# Antibody Fv variants against a Pasteurellaceae glutaredoxin-related protein

The target was a glutaredoxin-related protein from Pasteurellaceae. Its binding site combined a helical stretch with residues from nearby loops.

Target sequence: MKPIVYFAPWCPDTAPFFAELERLHADVEKVDMVGNPAGLKAFLKLRDNHPAFESVKQNGYIGIPALLLDNGDVVLDKDQLAAIFNK

Starting Fv: VH: EVQLVESGAEVKKPGSSVKVSCKASGDTSSFDLYSWVRQAPGQGLEWMGGISQLFRFANYAQKFQGRVTITADESTSTAYMELSSLRSEDTAVYYCARVSLMDLDDGDTTLAMDVWGQGTTVTVSS VL: QSALTQPASVSGSLGQSVTISCTGSSSDGRGFRYLSWYQQHPGKAPNLMIYDTNRASGVSNRFSGSKSGNTASLTISGLQAEDEADYYCSSFTQILSAVFGGGTKLTVL

Predicted starting complex, target first:
Amino acid sequence: MKPIVYFAPWCPDTAPFFAELERLHADVEKVDMVGNPAGLKAFLKLRDNHPAFESVKQNGYIGIPALLLDNGDVVLDKDQLAAIFNK
Amino acid sequence: EVQLVESGAEVKKPGSSVKVSCKASGDTSSFDLYSWVRQAPGQGLEWMGGISQLFRFANYAQKFQGRVTITADESTSTAYMELSSLRSEDTAVYYCARVSLMDLDDGDTTLAMDVWGQGTTVTVSS
Amino acid sequence: QSALTQPASVSGSLGQSVTISCTGSSSDGRGFRYLSWYQQHPGKAPNLMIYDTNRASGVSNRFSGSKSGNTASLTISGLQAEDEADYYCSSFTQILSAVFGGGTKLTVL
């Protein structure tokens, strides 16, 4: 099952996050939540129930882009992507 | 449940601006989406624009781009629509509506305006 | 301008059925995604009746929605006097972009 990245085009972090994924040749499913109501609903459920979002929620951030791995881990920091995708 | 209460009727002169409020109450969420829809006398419904509180982002129908501004205040659960450079053809009832992510029986998801304000009549007299 | 086409009016007798159509303006289907139906009585706000083909909470099972290709239909069976209203279809192309059809006036004879 491919990892899934949830994003919105408006978010300033989207471009650098995807640039790092592309540099790493990461094979991920991209979910644009603006055009995909089911994707937005899935993201909101993930955000409400996953501990990776506790800090961003406390600090008033949305927590996107969000990479959901096959093992259920969530990655919010582009600087962690190299360790996952064979940097 | 969620209820939407809009501000009272307004009578405006051409060239002025109007700002209509829409206060949400009940089981509201910071993830709620809101639309503004107007209806001129004897005419159909016309989508003007909407706002996402989560993304802090508003989008507008092309017809109103440059004249409409939609904002929200999370602390008061209130959305606002401001229309500038008013003309007589802007005489209408202005509705706010909540847009919800609706579950379908087949497990898919859609969008609908499931809660509506009572409407605000704006009259622009020449 | 609406990208959704509805008949201006339809009529039916008490106890009969009517169908109101909504047709997307062609081609790529963007103006026909995430469809819903609204009822509006004179002087009142619109009320959600159908989202996609599902009835909204509290809506009578006399109302049903269907979709095929680029056309959706709202069918009202067992017509009652209170069904006399304006009916609108609407679609979203994204979470912050919607359009309405021109509306259909239903007259109950």
């Amino acid at each position: 099952m491919k990892p899934i990245v949830y994003f919105a085009p408006w978010c300033p972090d989207t471009a650098p996050f995807f640039a790092e994924l592309e540099r790493l040749h990461a094979d991920v499913e991209k979910v644009d939540m603006v055009g995909n109501p089911a994707g937005l609903k899935a993201f909101l459920k993930l955000r409400d129930n996953h501990p990776a979002f506790e800090s961003v929620k406390q600090n008033g951030y949305i927590g996107i882009p969000a990479l959901l791995l096959d093992n259920g881990d969530v990655v919010l920091d582009k600087d962690q992507l190299a360790a996952i995708f064979n940097k | 449940e969620v209820q939407l209460v809009e501000s009272g009727a307004e009578v405006k002169k051409p060239g002025s601006s109007v700002k209509v409020s829409c206060k949400a109450s009940g089981d509201t969420s910071s993830f709620d989406l809101y639309s503004w829809v107007r209806q001129a006398p004897g005419q159909g419904l016309e989508w003007m624009g909407g706002i996402s509180q989560l993304f802090r982002f508003a989008n507008y129908a092309q017809k109103f781009q440059g004249r409409v501004t939609i904002t929200a205040d999370e602390s008061t659960s209130t959305a606002y629509m401001e229309l500038s450079s008013l003309r007589s053809e802007d005489t209408a009832v202005y509705y706010c509506a909540r847009v919800s992510l609706m579950d379908l029986d087949d497990g898919d998801t859609t969008l609908a305006m499931d809660v509506w304000g009572q409407g605000t009549t704006v009259t622009v007299s020449s | 301008q609406s990208a959704l086409t509805q008949p201006a009016s339809v009529s039916g007798s008490l106890g009969q059925s009517v169908t109101i159509s909504c047709t997307g303006s062609s081609s790529d289907g963007r103006g026909f995604r995430y469809l819903s139906w609204y009822q509006q009585h004179p002087g009142k706000a619109p009320n959600l009746m159908i989202y996609d083909t599902n009835r909204a909470s509290g809506v009578s099972n006399r109302f049903s929605g269907s979709k095929s290709g680029n056309t959706a239909s709202l069918t009202i069976s067992g017509l009652q006097a209170e069904d006399e209203a304006d009916y609108y279809c609407s679609s979203f192309t994204q979470i912050l972009s919607a359009v309405f059809g021109g509306g259909t006036k239903l007259t109950v004879l």

The helical part of the site ran from target M33 to D48, and the loops contributed A8, W10, G60, I62 and I64. Numbering was sequential along each chain, not by an antibody scheme. All structures and binding outcomes were computed, and none was measured.

## The loop pocket and the helical face

In design 1, grafting heavy-chain F55->N / light-chain Y34->T onto the starting Fv greatly loosened its predicted grip. Heavy-chain F55 had sat among target W10, M33, L40, I62 and I64, and light-chain Y34 against target P37. The variant could not be placed reliably. A small, polar asparagine probably suited that hydrophobic pocket poorly, though the threonine may also have contributed.

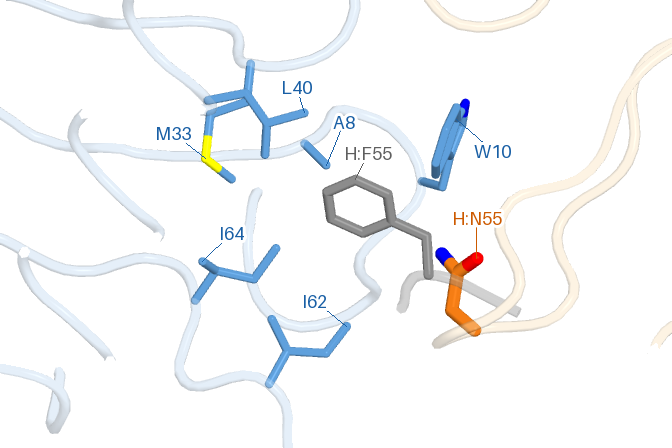
Heavy-chain F55->N laid onto the earlier pose near target W10, M33 and L40, with the old side chain gray, the new one orange and target residues blue. Here and below, any dashes link polar atoms that lie close in one sampled model; the text goes by what most predictions agree on, which may be fewer bonds.

Owing to heavy-chain T109->S, the modelled complex weakened in design 2. The threonine, in CDR-H3, had rested on target P37 and A38, and with serine the binding pose became uncertain. Serine retained the hydroxyl but lacked the methyl group, suggesting that this small piece of nonpolar surface mattered.

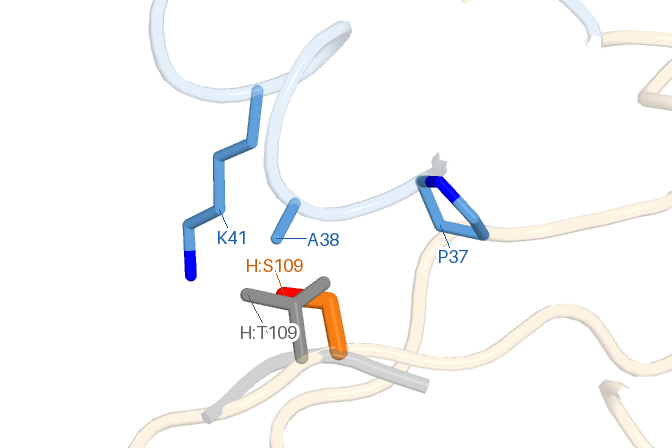
Heavy-chain T109->S near target P37, A38 and K41.

Following heavy-chain L101->W / light-chain I95->F, design 3 was predicted to bind far less tightly. The leucine had covered target P37, L40 and K41, while the isoleucine had touched target V34 and L40 and shared a backbone hydrogen bond with V34. No dependable pose emerged. Either aromatic ring may have been too bulky for its place against the helix.

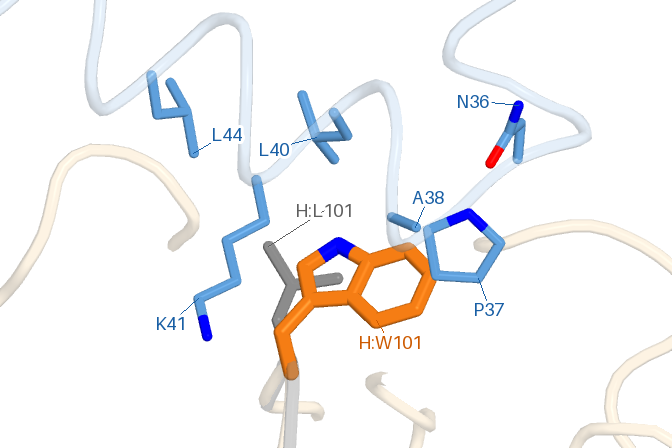
Heavy-chain L101->W laid onto the earlier pose beside target P37, L40 and K41.

Grafting heavy-chain L54->I onto the current lead, still the starting Fv, left the predicted grip of design 4 about the same, and the substitution was not kept. Leucine had leaned on target I62, whereas isoleucine only grazed L44, R47 and I62. Their matching size and hydrophobicity may explain the tolerance.

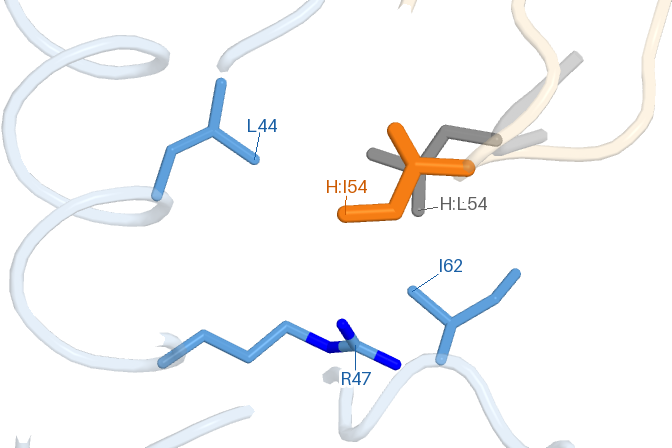
Heavy-chain L54->I near target L44, R47 and I62.

Owing to heavy-chain T109->Y, the computed complex weakened greatly in design 5. Threonine's fit against target P37 and A38 gave way to an uncertain pose. Taken with the serine result, this suggested a tight space that threonine filled and tyrosine overfilled.

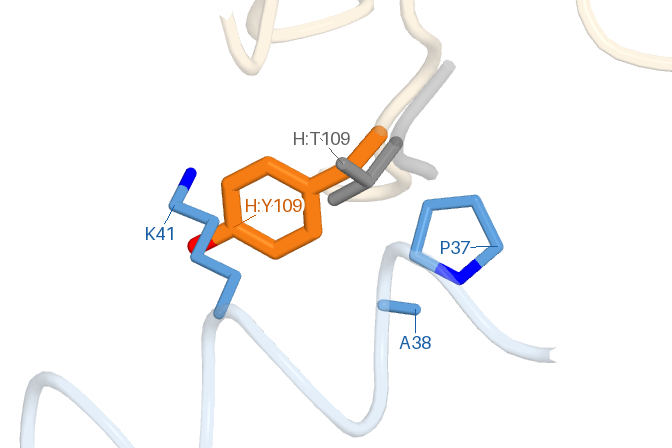
Heavy-chain T109->Y laid onto the earlier pose near target P37, A38 and K41.

Following heavy-chain L33->I / F57->E, design 6 was expected to bind more tightly and became the current lead. Heavy-chain position 33 made no lasting target contact in either form, and position 57 lay against target W10 before and after. A polar side chain may have suited the pocket's edge, but the contacts did not explain the gain or show which substitution supplied it.

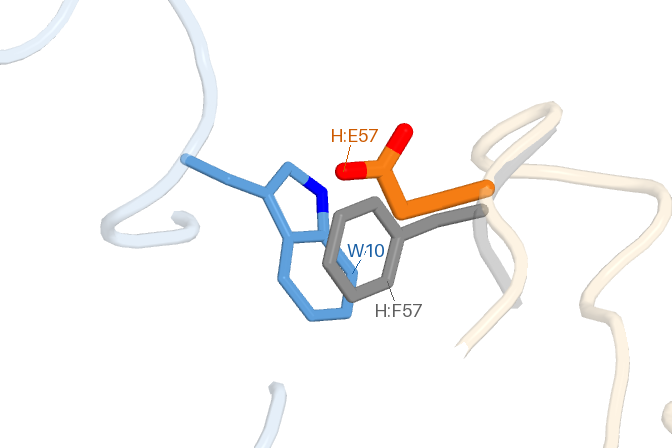
Heavy-chain F57->E beside target W10.

In design 7, grafting heavy-chain T109->W / light-chain I95->L onto the current lead sharply loosened its predicted grip. The original residues had met target P37 and A38, and V34 and L40, respectively, but the variant's contacts could not be assigned. Tryptophan plausibly crowded the helix, although reshaping the light-chain side chain could also have hurt.

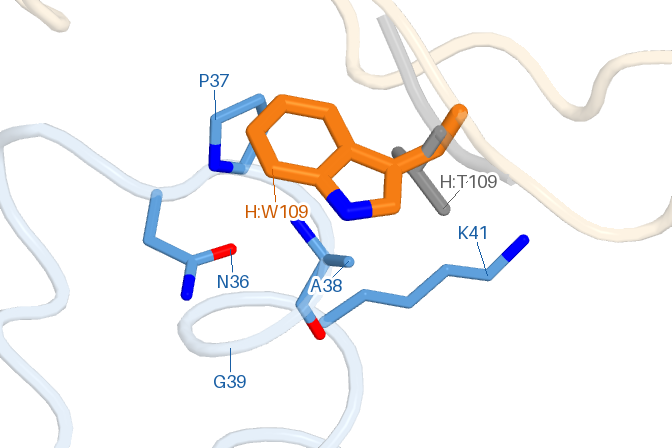
Heavy-chain T109->W laid onto the earlier pose near target P37, A38 and K41.

Owing to heavy-chain F31->I / L54->V, the modelled complex was much weaker in design 8. Isoleucine retained phenylalanine's contact with target L44, but valine exchanged leucine's packing against target I62 for glancing contacts with L40, L44 and I62. The Fv also shifted on the target, perhaps because the smaller side chains left space unfilled.

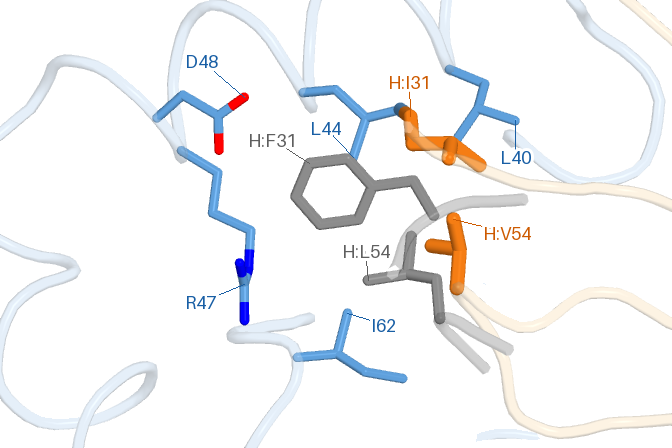
Heavy-chain F31->I / L54->V near target L40, L44, R47 and I62.

## CDR-L3 and the surface around target V34 and P37

Following light-chain Q94->N, design 9 was predicted to bind more tightly and took over as the current lead. Both amides touched target V34, so the contacts alone did not account for the gain. Asparagine, shorter by a methylene group, may have fitted there with less loss of flexibility.

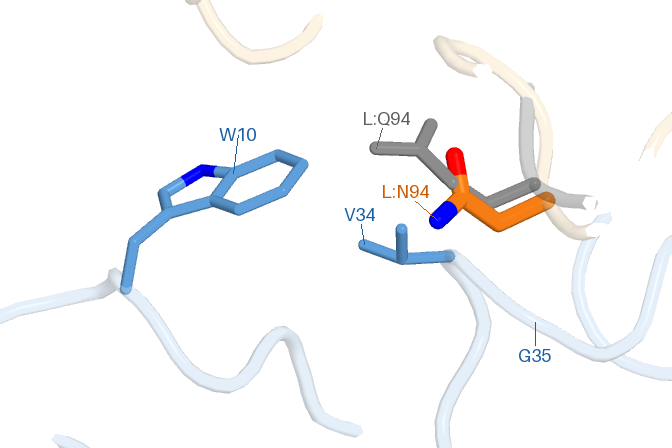
Light-chain Q94->N near target W10, V34 and G35.

Grafting heavy-chain F55->Y / light-chain I95->V onto the current lead greatly loosened the computed grip of design 10. Phenylalanine had reached target A8, W10, M33, L40 and I64, whereas tyrosine met W10, I62 and I64. Valine preserved the backbone hydrogen bond and packing with target V34 but lost L40. The added hydroxyl may have been unwelcome in the nonpolar pocket, and the valine too short, but their effects were not separated.

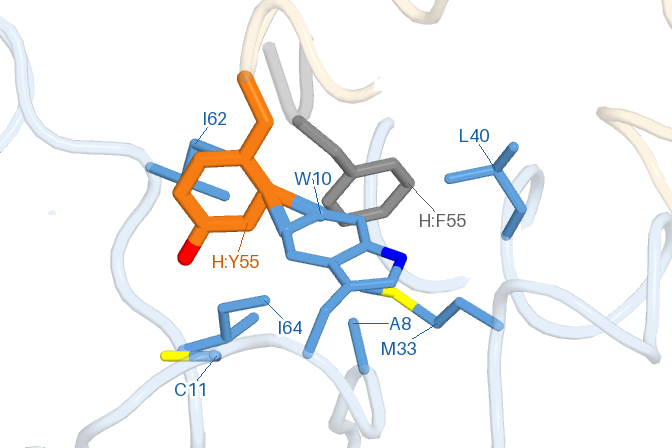
Heavy-chain F55->Y among target A8, W10, M33, L40, I62 and I64.

With light-chain L96->Y, the modelled complex of design 11 stayed about as strong as before, and the leucine was retained. Leucine had rested against target W10, while tyrosine hydrogen-bonded to it and touched V34. Heavy-chain F55 meanwhile lost contact with target A8 and I64, which may have cancelled any benefit.

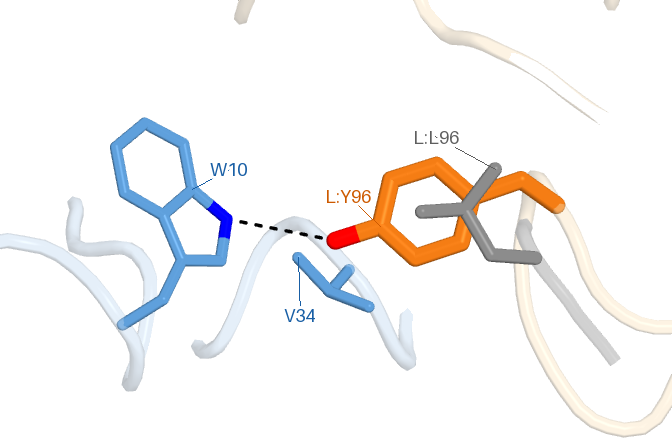
Light-chain L96->Y beside target W10 and V34.

Following heavy-chain D103->L / light-chain Y34->S, design 12 was expected to bind far less tightly. The aspartate had formed a salt bridge with target K41. The tyrosine had lain against target P37 and hydrogen-bonded to the backbone of G35. No reliable pose was found, but leucine could not pair with a charge and serine probably lacked tyrosine's reach, so either could have caused the loss.

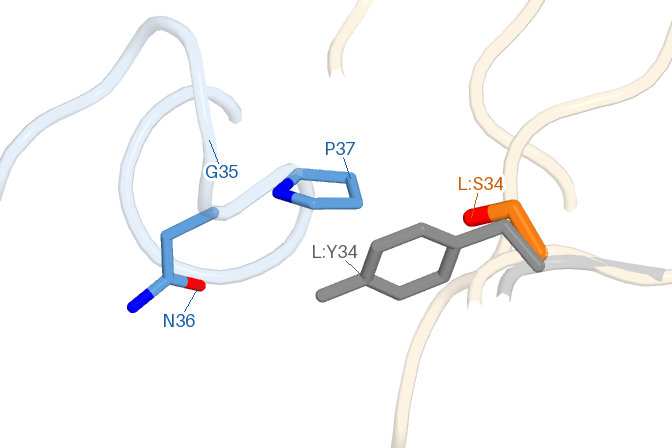
Light-chain Y34->S laid onto the earlier pose near target G35, N36 and P37.

In design 13, grafting heavy-chain L111->R onto the current lead severely loosened its predicted grip. Leucine had been among the side chains surrounding target P37, and with arginine the Fv had no well-defined placement. A long, charged side chain was probably hard to bury beside the nonpolar proline ring.

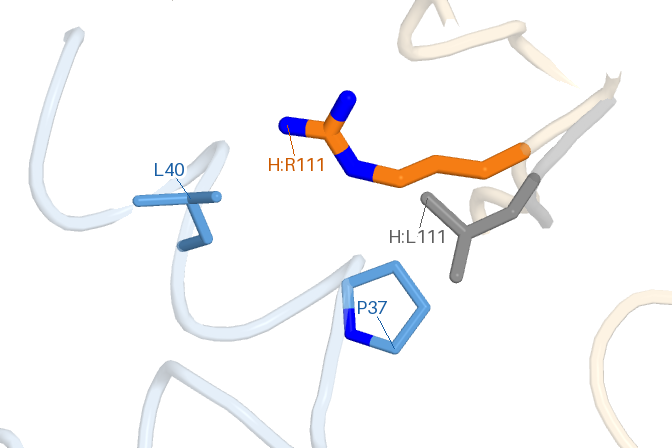
Heavy-chain L111->R laid onto the earlier pose near target P37 and L40.

## The edges of the site

Owing to heavy-chain F31->Y / E57->H, the computed complex strengthened, and design 14 became the current lead. In the preceding lead, phenylalanine had touched target R47. Tyrosine lay against target L44 and D48 and hydrogen-bonded to R47 and D48. Histidine kept glutamate's contact with target W10, and heavy-chain R56 gained a hydrogen bond to the backbone of target G60. The tyrosine hydroxyl plausibly suited the charged end of the helix, though neither substitution was tested alone.

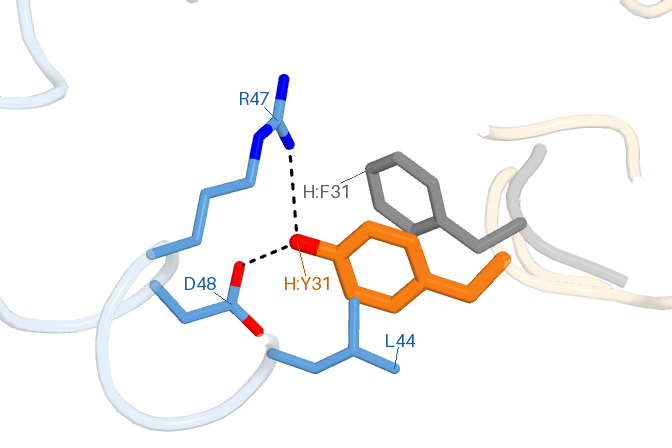
Heavy-chain F31->Y near target L44, R47 and D48.

Following heavy-chain H57->W / light-chain N94->L, design 15 was predicted to bind much less tightly. Tryptophan kept the contact with target W10 and added V34, which leucine touched just as asparagine had. Heavy-chain F55, however, lost target A8. The extra hydrophobic bulk may have crowded target V34 and disturbed the neighbouring pocket.

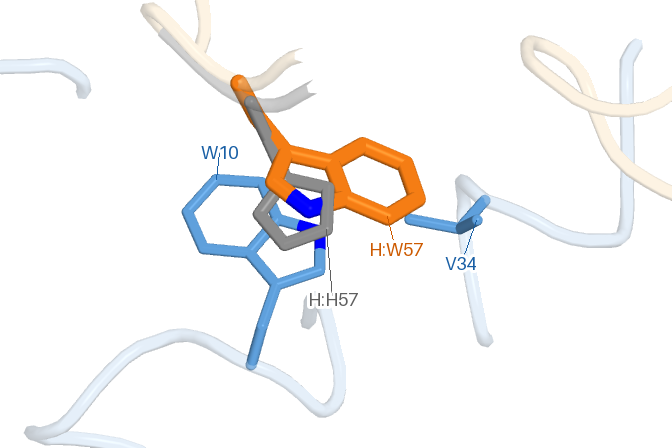
Heavy-chain H57->W beside target W10 and V34.

Grafting light-chain R33->S onto the current lead left the predicted grip of design 16 essentially unchanged, and the substitution was not carried forward. Arginine had only brushed target G35, and serine made no persistent contact, so the position appeared to contribute little.

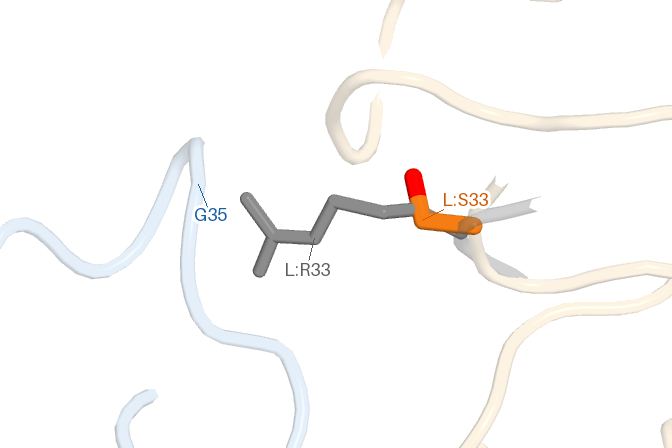
Light-chain R33->S near target G35.

## The interface as a whole

Design 14 was the best overall, with predicted binding far better than that of the starting Fv. It carried heavy-chain F31->Y / L33->I / F57->H and light-chain Q94->N.

Final Fv: VH: EVQLVESGAEVKKPGSSVKVSCKASGDTSSYDIYSWVRQAPGQGLEWMGGISQLFRHANYAQKFQGRVTITADESTSTAYMELSSLRSEDTAVYYCARVSLMDLDDGDTTLAMDVWGQGTTVTVSS VL: QSALTQPASVSGSLGQSVTISCTGSSSDGRGFRYLSWYQQHPGKAPNLMIYDTNRASGVSNRFSGSKSGNTASLTISGLQAEDEADYYCSSFTNILSAVFGGGTKLTVL

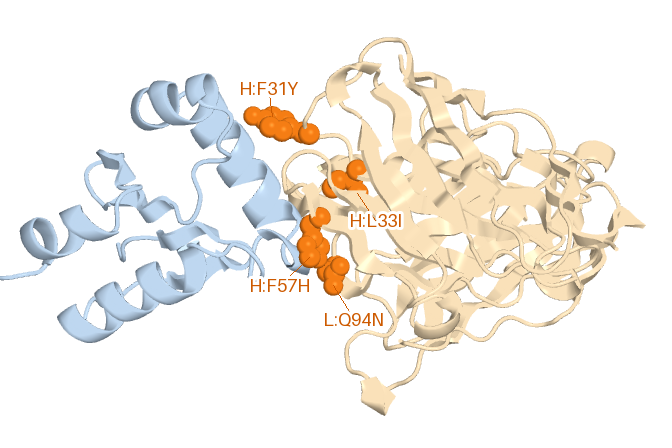
The whole final complex, with the target pale blue, the binder pale orange and side chains that differ from the start as orange spheres.

The predictions favored a closely fitted hydrophobic centre. Heavy-chain F55 filled the pocket formed by target A8, W10, M33, L40, I62 and I64, with leucine or isoleucine beside it at heavy-chain position 54. Heavy-chain L101, T109 and L111 and light-chain Y34 surrounded target P37, while light-chain I95 held target V34 and L40. Single substitutions supported threonine at heavy-chain 109 and leucine at 111, whereas the case for heavy-chain F55 and L101 and light-chain Y34 and I95 rested on paired changes.

Around that centre, the favored designs placed polar side chains: heavy-chain D103 opposite target K41, heavy-chain Y31 at target R47 and D48, heavy-chain H57 by target W10, and the short light-chain N94 by target V34. The predictions argued against shrinking or enlarging heavy-chain T109 and against arginine at heavy-chain 111. With less certainty about the individual causes, they also disfavored polar groups in the pocket, loss of the salt bridge, shortened packing residues and extra bulk at heavy-chain 57 and 101 or light-chain 95.